Designing a nanobody against TPASS_0913

The target is TPASS_0913, a UPF0102 protein from Treponema pallidum subsp. pallidum. The site spans its N-terminal helical region, neighbouring strands and a loop near the C-terminus.

Target sequence: MPKHNKLLGAFGEAYAARWLATRGYIIITRNWRRATGEIDIIAQQDDTIVFVEVKTLRCTSYADLAIIVGKRKQKRICETAKHFLASAREYNHMCARFDVIVLRSDPFRRQDVDIVHLPHAFEDLV

Starting nanobody: EVQLVESGGGLVQAGGSLRLSCVASGITLRGRMLAWYRQPPGNERDWVATILHDFAMYADSVKGRFTVSRDNAKNTLYLQMNSLEPEDTATYYCWDFRTDIWGQGTLVTVSS

Structure prediction before any mutation:
Amino acid sequence: MPKHNKLLGAFGEAYAARWLATRGYIIITRNWRRATGEIDIIAQQDDTIVFVEVKTLRCTSYADLAIIVGKRKQKRICETAKHFLASAREYNHMCARFDVIVLRSDPFRRQDVDIVHLPHAFEDLV
Amino acid sequence: EVQLVESGGGLVQAGGSLRLSCVASGITLRGRMLAWYRQPPGNERDWVATILHDFAMYADSVKGRFTVSRDNAKNTLYLQMNSLEPEDTATYYCWDFRTDIWGQGTLVTVSS
Repeated sequence: MPKHNKLLGAFGEAYAARWLATRGYIIITRNWRRATGEIDIIAQQDDTIVFVEVKTLRCTSYADLAIIVGKRKQKRICETAKHFLASAREYNHMCARFDVIVLRSDPFRRQDVDIVHLPHAFEDLV
Repeated sequence: EVQLVESGGGLVQAGGSLRLSCVASGITLRGRMLAWYRQPPGNERDWVATILHDFAMYADSVKGRFTVSRDNAKNTLYLQMNSLEPEDTATYYCWDFRTDIWGQGTLVTVSS
């Protein structure tokens, strides 16, 4: 059911937000949406605004983690981030960064779901 | 063979309490993302709670009344259900994210 996948994503996003906060990030907002797309977490680290995409999945490879957000999705995230920055003057002086966080269960690892943080996972190509 | 086996269901009066157990075999529950779901008679399976390490989330309908926990030494996931209501009547299932395996379910009936 689509409901099951949505609930899994919501859990992953909440977990990732708390994980970032314990590492000194300020969580600005979550699930920020415009017609262009949705950003799962918007956070701040020092003078950098960090747009975070969260994935909860089963995977075995770091290369797969780096490309799990396809170019179309990256473009939509970047467009949506521009809307956020245009609407939020208090952040317009800061650099922007696009991160991916993966809650990963590797079928060949024997113990834990781990969290993988890929800072600077992609850039605005324009 | 990986199995999840729920137990602890039964008939209880409204306002009462039950603790459900989900015992795993063939896998170790430590560090896994685990969930409870329930299926009311004649309805779809609904999410109840999810836990990973010490972090848990709950459906709004059960928040404050239900608590999910795990005992890694006993390889068991628990659902403590308090202040039960007739609307909590359902078959309760545990679920493991990594394997996408469900238990067989345990029936909880809450009477008025």

Every complex here is modelled, and every outcome is a prediction rather than a measurement. Numbering is sequential along each chain, not by an antibody scheme. Mutated residues belong to the binder, and their partners to the target. Each round is compared with the reference, the best design so far.

Problem 1. In CDR3, R98 hydrogen-bonds to the backbone of target R58, P107 and R109. I51 in CDR2 grazes F11. What does I51F/R98F do?

Solution. It scores below the reference. F51 still only grazes F11, while F98 merely rests against S105. A phenyl ring cannot replace arginine's side-chain hydrogen bonds, a plausible cost.

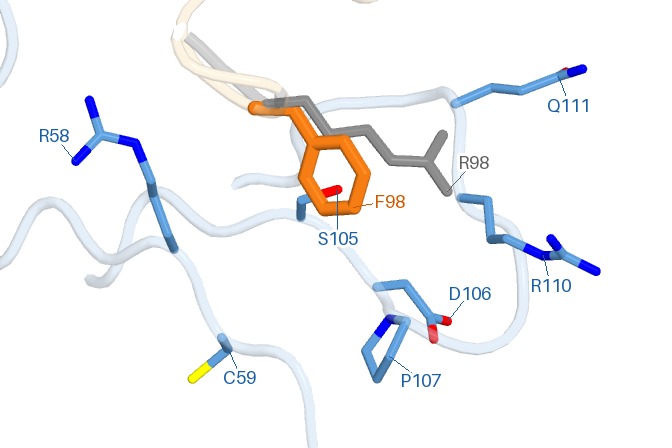
R98F near target R58, S105 and P107, with the old side chain gray, the new orange and the target blue. Dashes in these pictures mark polar contacts in a single prediction; the text follows the consensus of the predictions, so the two can differ.

Problem 2. R30 in CDR1 brushes target D112, and T50 in CDR2 lies against F11. How does R30G/T50S fare?

Solution. The pair scores below the reference. S50 still meets F11, and G30 remains peripheral. Losing threonine's methyl group or adding glycine's flexibility could matter, but the contacts do not settle it.

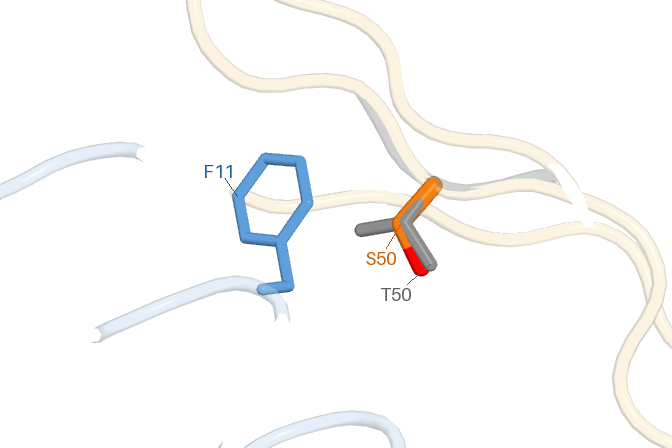
T50S beside target F11.

Problem 3. M33 in CDR1 touches target F11 and T56. F97 in CDR3 contacts L8, T56, L57, R58 and S105, with a backbone hydrogen bond to R58. What follows from M33L/F97W?

Solution. This design scores above the reference and replaces it. L33 meets L8 and F11. W97 keeps the hydrogen bond and now reaches R104 and V113, while binder L52 gains target L103. The larger ring probably fills the space between helix and strands better, though the mutations share the credit.

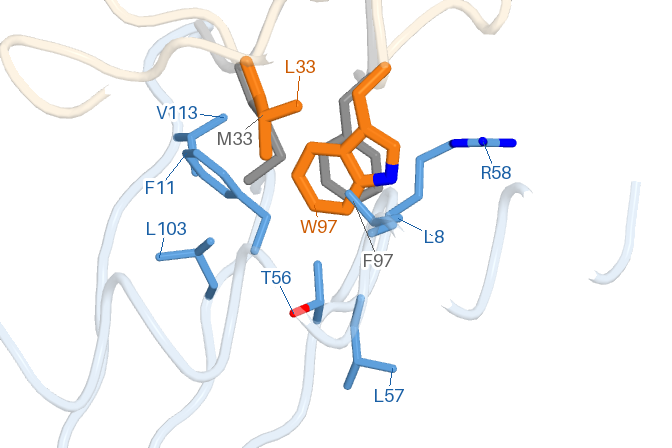
M33L/F97W among target L8, F11, T56, R58 and V113.

Problem 4. In CDR2, F55 lies along target F11, A14, Y15 and R18, and M57 touches F11. What about F55Y/M57Y?

Solution. The result scores far below the reference. Y55 keeps its partners and Y57 adds A10 and A14, but hydrogen bonds vanish between binder G31 and target V113, and between binder Y37 and target H4. The added bulk may lever the binder away from these anchors.

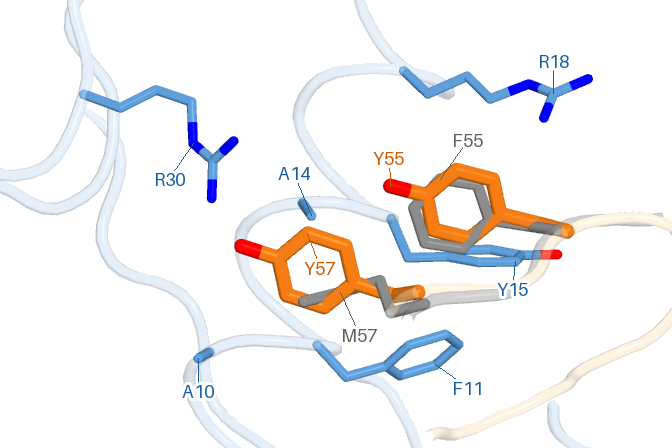
F55Y/M57Y beside target A10, F11, A14, Y15 and R18.

Problem 5. G31 in CDR1 makes a backbone-to-backbone hydrogen bond with target V113, and L33 touches L8 and F11. How does G31T/L33V compare?

Solution. It scores below the reference. T31 preserves the bond, while V33 keeps F11 but trades L8 for V113. Valine may be too short to reach L8, or threonine may strain the loop.

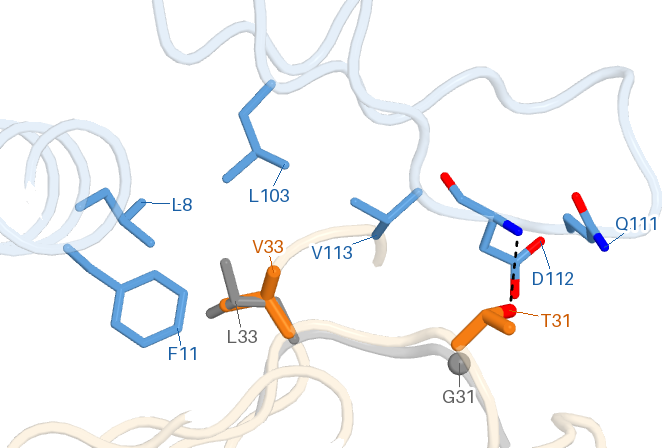
G31T/L33V near target L8, F11 and V113.

Problem 6. R32 in CDR1 skims target Q111 and V113, and T50 touches F11. What does R32S/T50I bring?

Solution. The variant scores above the reference and is carried forward. I50 reaches L7 as well as F11, and S32 stays marginal. Binder R98 gains target V113, although binder D100 loses a salt bridge to target R58. A larger nonpolar side chain likely suits this greasy helix face, but I50 is not tested alone.

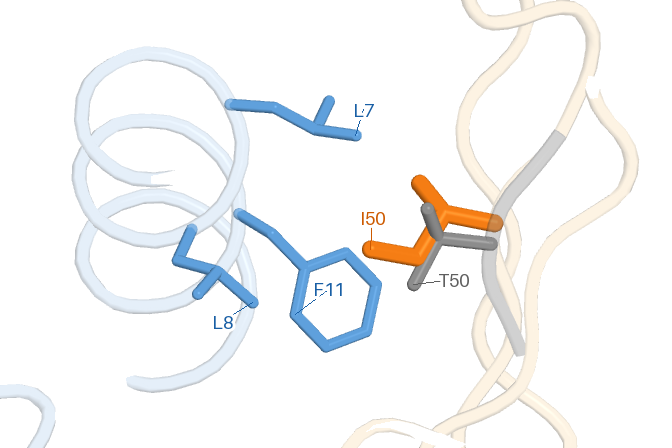
T50I beside target L7, L8 and F11.

Problem 7. G26 in CDR1 has no lasting target contact, whereas L33 sits against L8 and F11. What happens with G26M/L33K?

Solution. It scores far below the reference, and the binder cannot be placed reliably. Burying lysine's charge against nonpolar residues is the likely problem, though G26M may contribute.

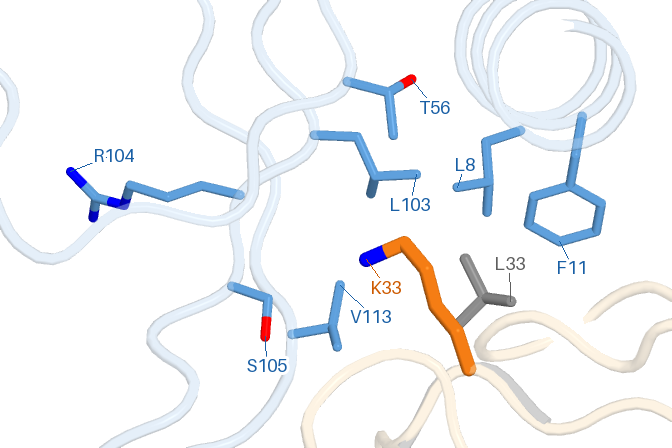
L33K laid onto the earlier design's pose, near target L8, F11 and L103.

Problem 8. L33 touches target L8 and F11. R98 now hydrogen-bonds to the Q111 backbone and leans on V113. How does L33F/R98N do?

Solution. Together they score below the reference. F33 adds T56, L103 and V113, and N98 bonds to S105 and Q111 but leaves V113. The extra contacts do not explain the drop; the ring may crowd its surroundings.

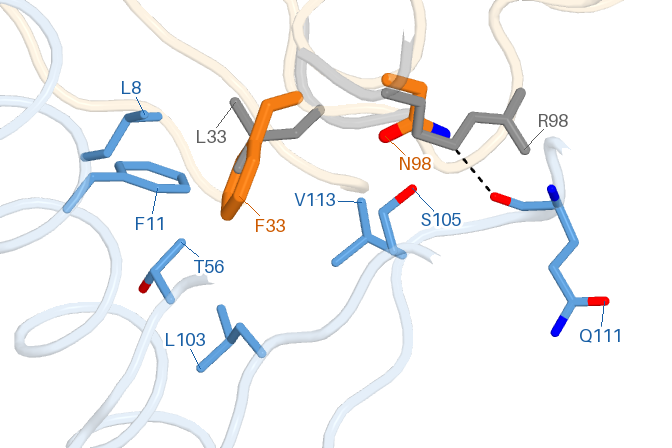
L33F/R98N among target L8, F11, S105, Q111 and V113.

Problem 9. In CDR3, W95 covers target H4 and L8, while W97 spans L8, T56 to R58, R104, S105 and V113. What comes of W95H/W97I?

Solution. The design scores below the reference, and its pose shifts. H95 has no stable partner, I97 meets F108 instead, and the hydrogen bonds from binder G31 and Y37 disappear. The large rings probably hold the binder in register.

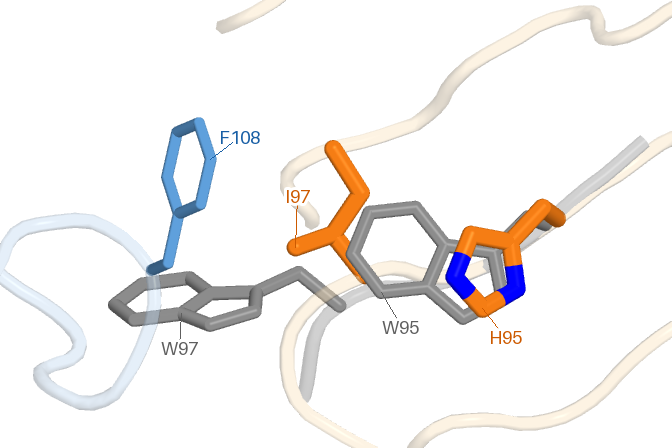
W95H/W97I near target F108, with the old binder laid onto the new pose.

Problem 10. W97 bridges target L8 and the strands, and R98 contacts Q111 and V113. Where does W97Y/R98Q land?

Solution. It scores below the reference, despite a new salt bridge from binder E44 to target K3. Both hydrogen bonds, to R58 and Q111, survive, but Y97 loses T56, L57 and R104, and Q98 loses V113. Thinner coverage of the strands is a likely cause.

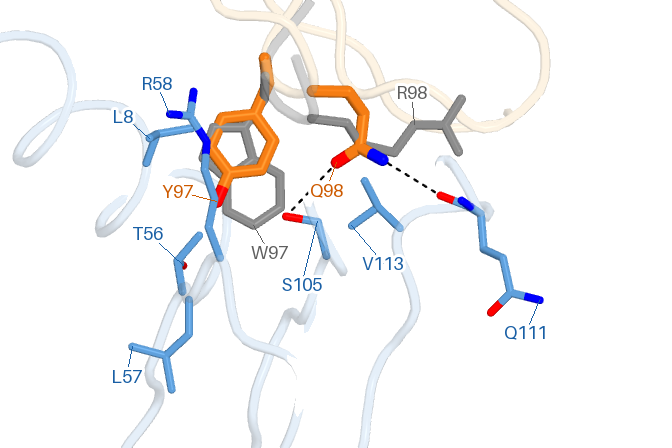
W97Y/R98Q near target L8, T56, L57, R58 and Q111.

Problem 11. L52 in CDR2 touches target F11, Y15, L103 and V113, and W97 lies between L8 and the strands. What does L52F/W97S do?

Solution. This pair scores far below the reference, with an altered pose. F52 trades L103 for Q111 and D112, S97 moves to F108, and binder G31 loses its bond to target V113. Serine presumably cannot fill tryptophan's place, and F52 may add to the displacement.

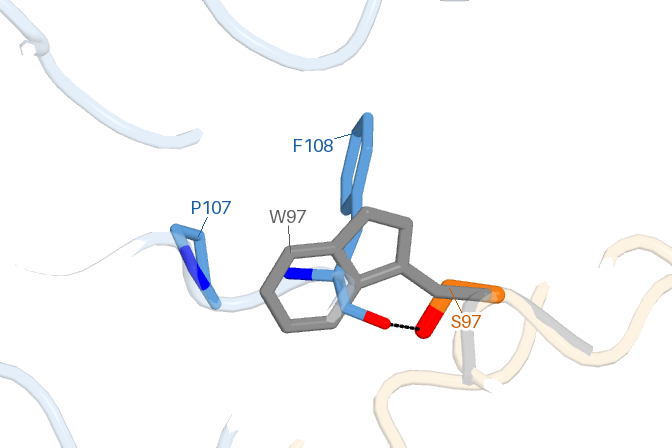
W97S near target P107 and F108, with the old binder laid onto the new pose.

Problem 12. L33 and L52 both contact target F11, with L33 also meeting L8, and L52 meeting Y15, L103 and V113. How does L33R/L52R fare?

Solution. It scores far below the reference, and no trustworthy pose emerges. Arginines here would probably have to shed water without finding a compensating charge.

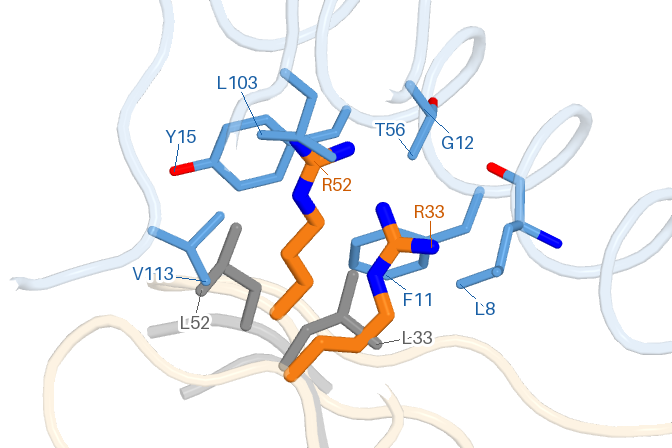
L33R/L52R laid onto the earlier design's pose, near target L8, F11, Y15 and L103.

Problem 13. F55 touches target F11, A14, Y15 and R18, and R98 contacts Q111 and V113. What about F55L/R98N?

Solution. It scores about level with the reference, which stays. L55 loses only R18, and N98 keeps the Q111 bond without touching V113. Both seem tolerable, which points toward L33F as the cost in round 8.

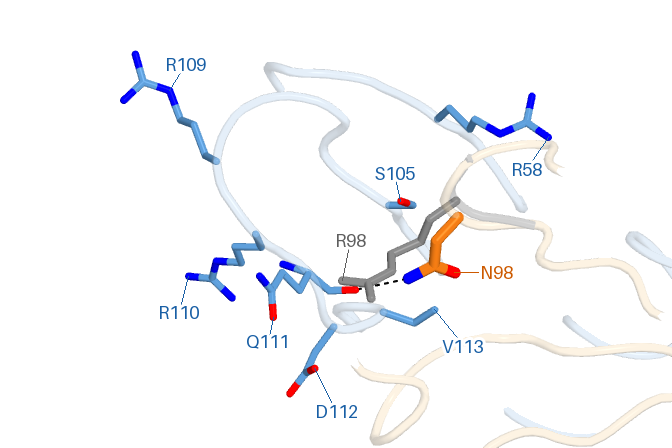
R98N near target S105, Q111 and V113.

Problem 14. G31 bonds to the target V113 backbone, and D54 in CDR2 only brushes R18. What is the effect of G31W/D54E?

Solution. The variant scores below the reference. W31 keeps the bond and adds Q111 and D112, E54 finds no regular partner, and binder W97 loses target R104. As with G31T, a side chain may sit awkwardly in this loop, though neither is tested alone.

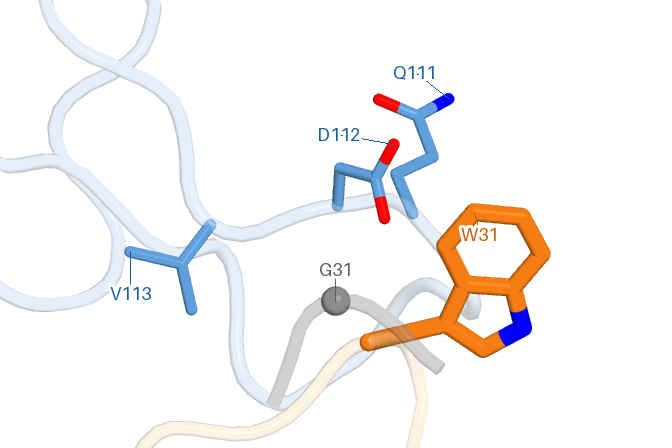
G31W beside target Q111, D112 and V113.

Problem 15. G26 stays clear of the target, while F55 lies along F11, A14, Y15 and R18. How does G26F/F55I compare?

Solution. It scores below the reference. F26 remains unengaged and I55 loses A14. Binder H53 gains a hydrogen bond to target Y15, while binder R98 leaves V113. Isoleucine may fit the helix less well than leucine, or replacing glycine may disturb CDR1.

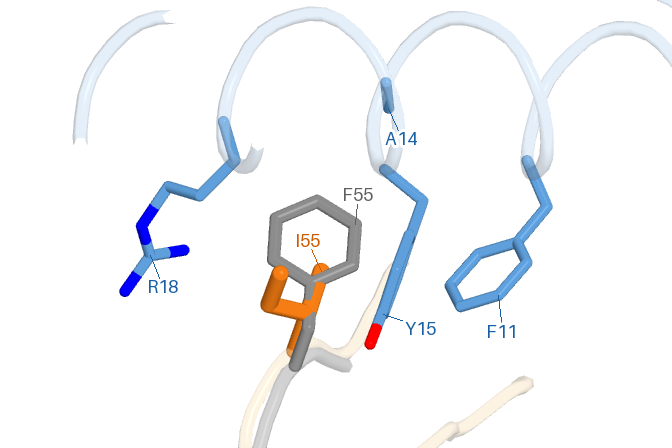
F55I beside target F11, A14, Y15 and R18.

Problem 16. L33 contacts target L8 and F11, and I51 grazes F11. What results from L33H/I51L?

Solution. The design scores far below the reference, and its placement is uncertain. I51L is conservative, so polar histidine is the likelier cause, echoing lysine and arginine at position 33.

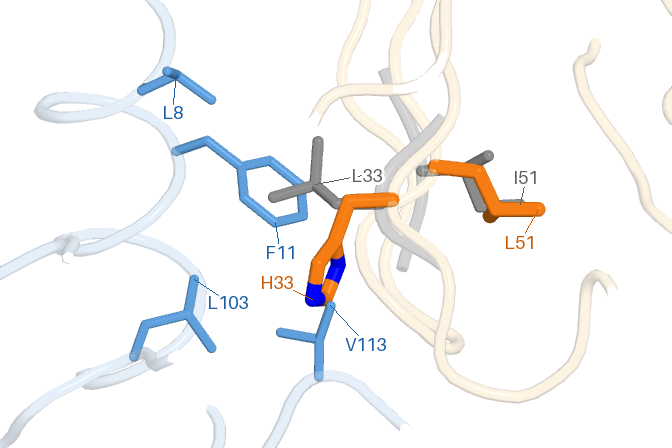
L33H/I51L laid onto the earlier design's pose, near target L8, F11, L103 and V113.

The best design overall comes from round 6 and carries R32S/M33L/T50I/F97W. It scores far above the start, and its interface is predicted with confidence.

Final nanobody: EVQLVESGGGLVQAGGSLRLSCVASGITLRGSLLAWYRQPPGNERDWVAIILHDFAMYADSVKGRFTVSRDNAKNTLYLQMNSLEPEDTATYYCWDWRTDIWGQGTLVTVSS

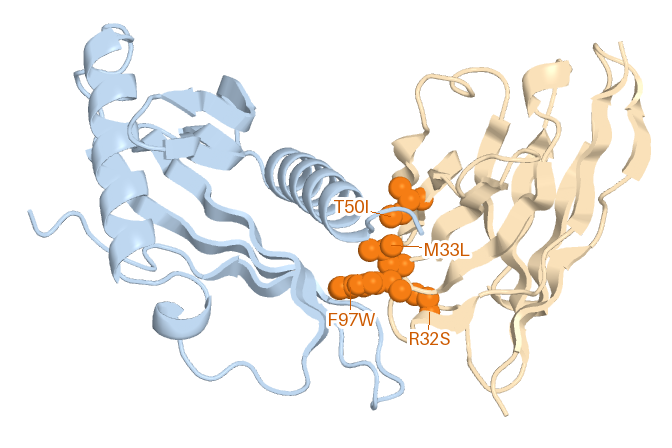
The final complex, with the target pale blue, the binder pale orange and side chains that differ from the start as orange spheres.

The predictions favor nonpolar cover for target L7, L8, F11 and Y15, supplied by binder L33, I50, L52 and F55, with leucine apparently tolerated at 55. They favor tryptophan at binder 97, reaching from target L8 to the strands, and keeping binder W95 and Y37 against target H4. At the target's loop, they favor binder G31 bonding to V113 and a hydrogen-bond donor at 98, arginine or perhaps asparagine, for Q111.

They disfavor charged or polar residues at binder 33, smaller side chains at 97 and paired tyrosines at 55 and 57. Because every round combines mutations, these preferences for individual positions remain inferences.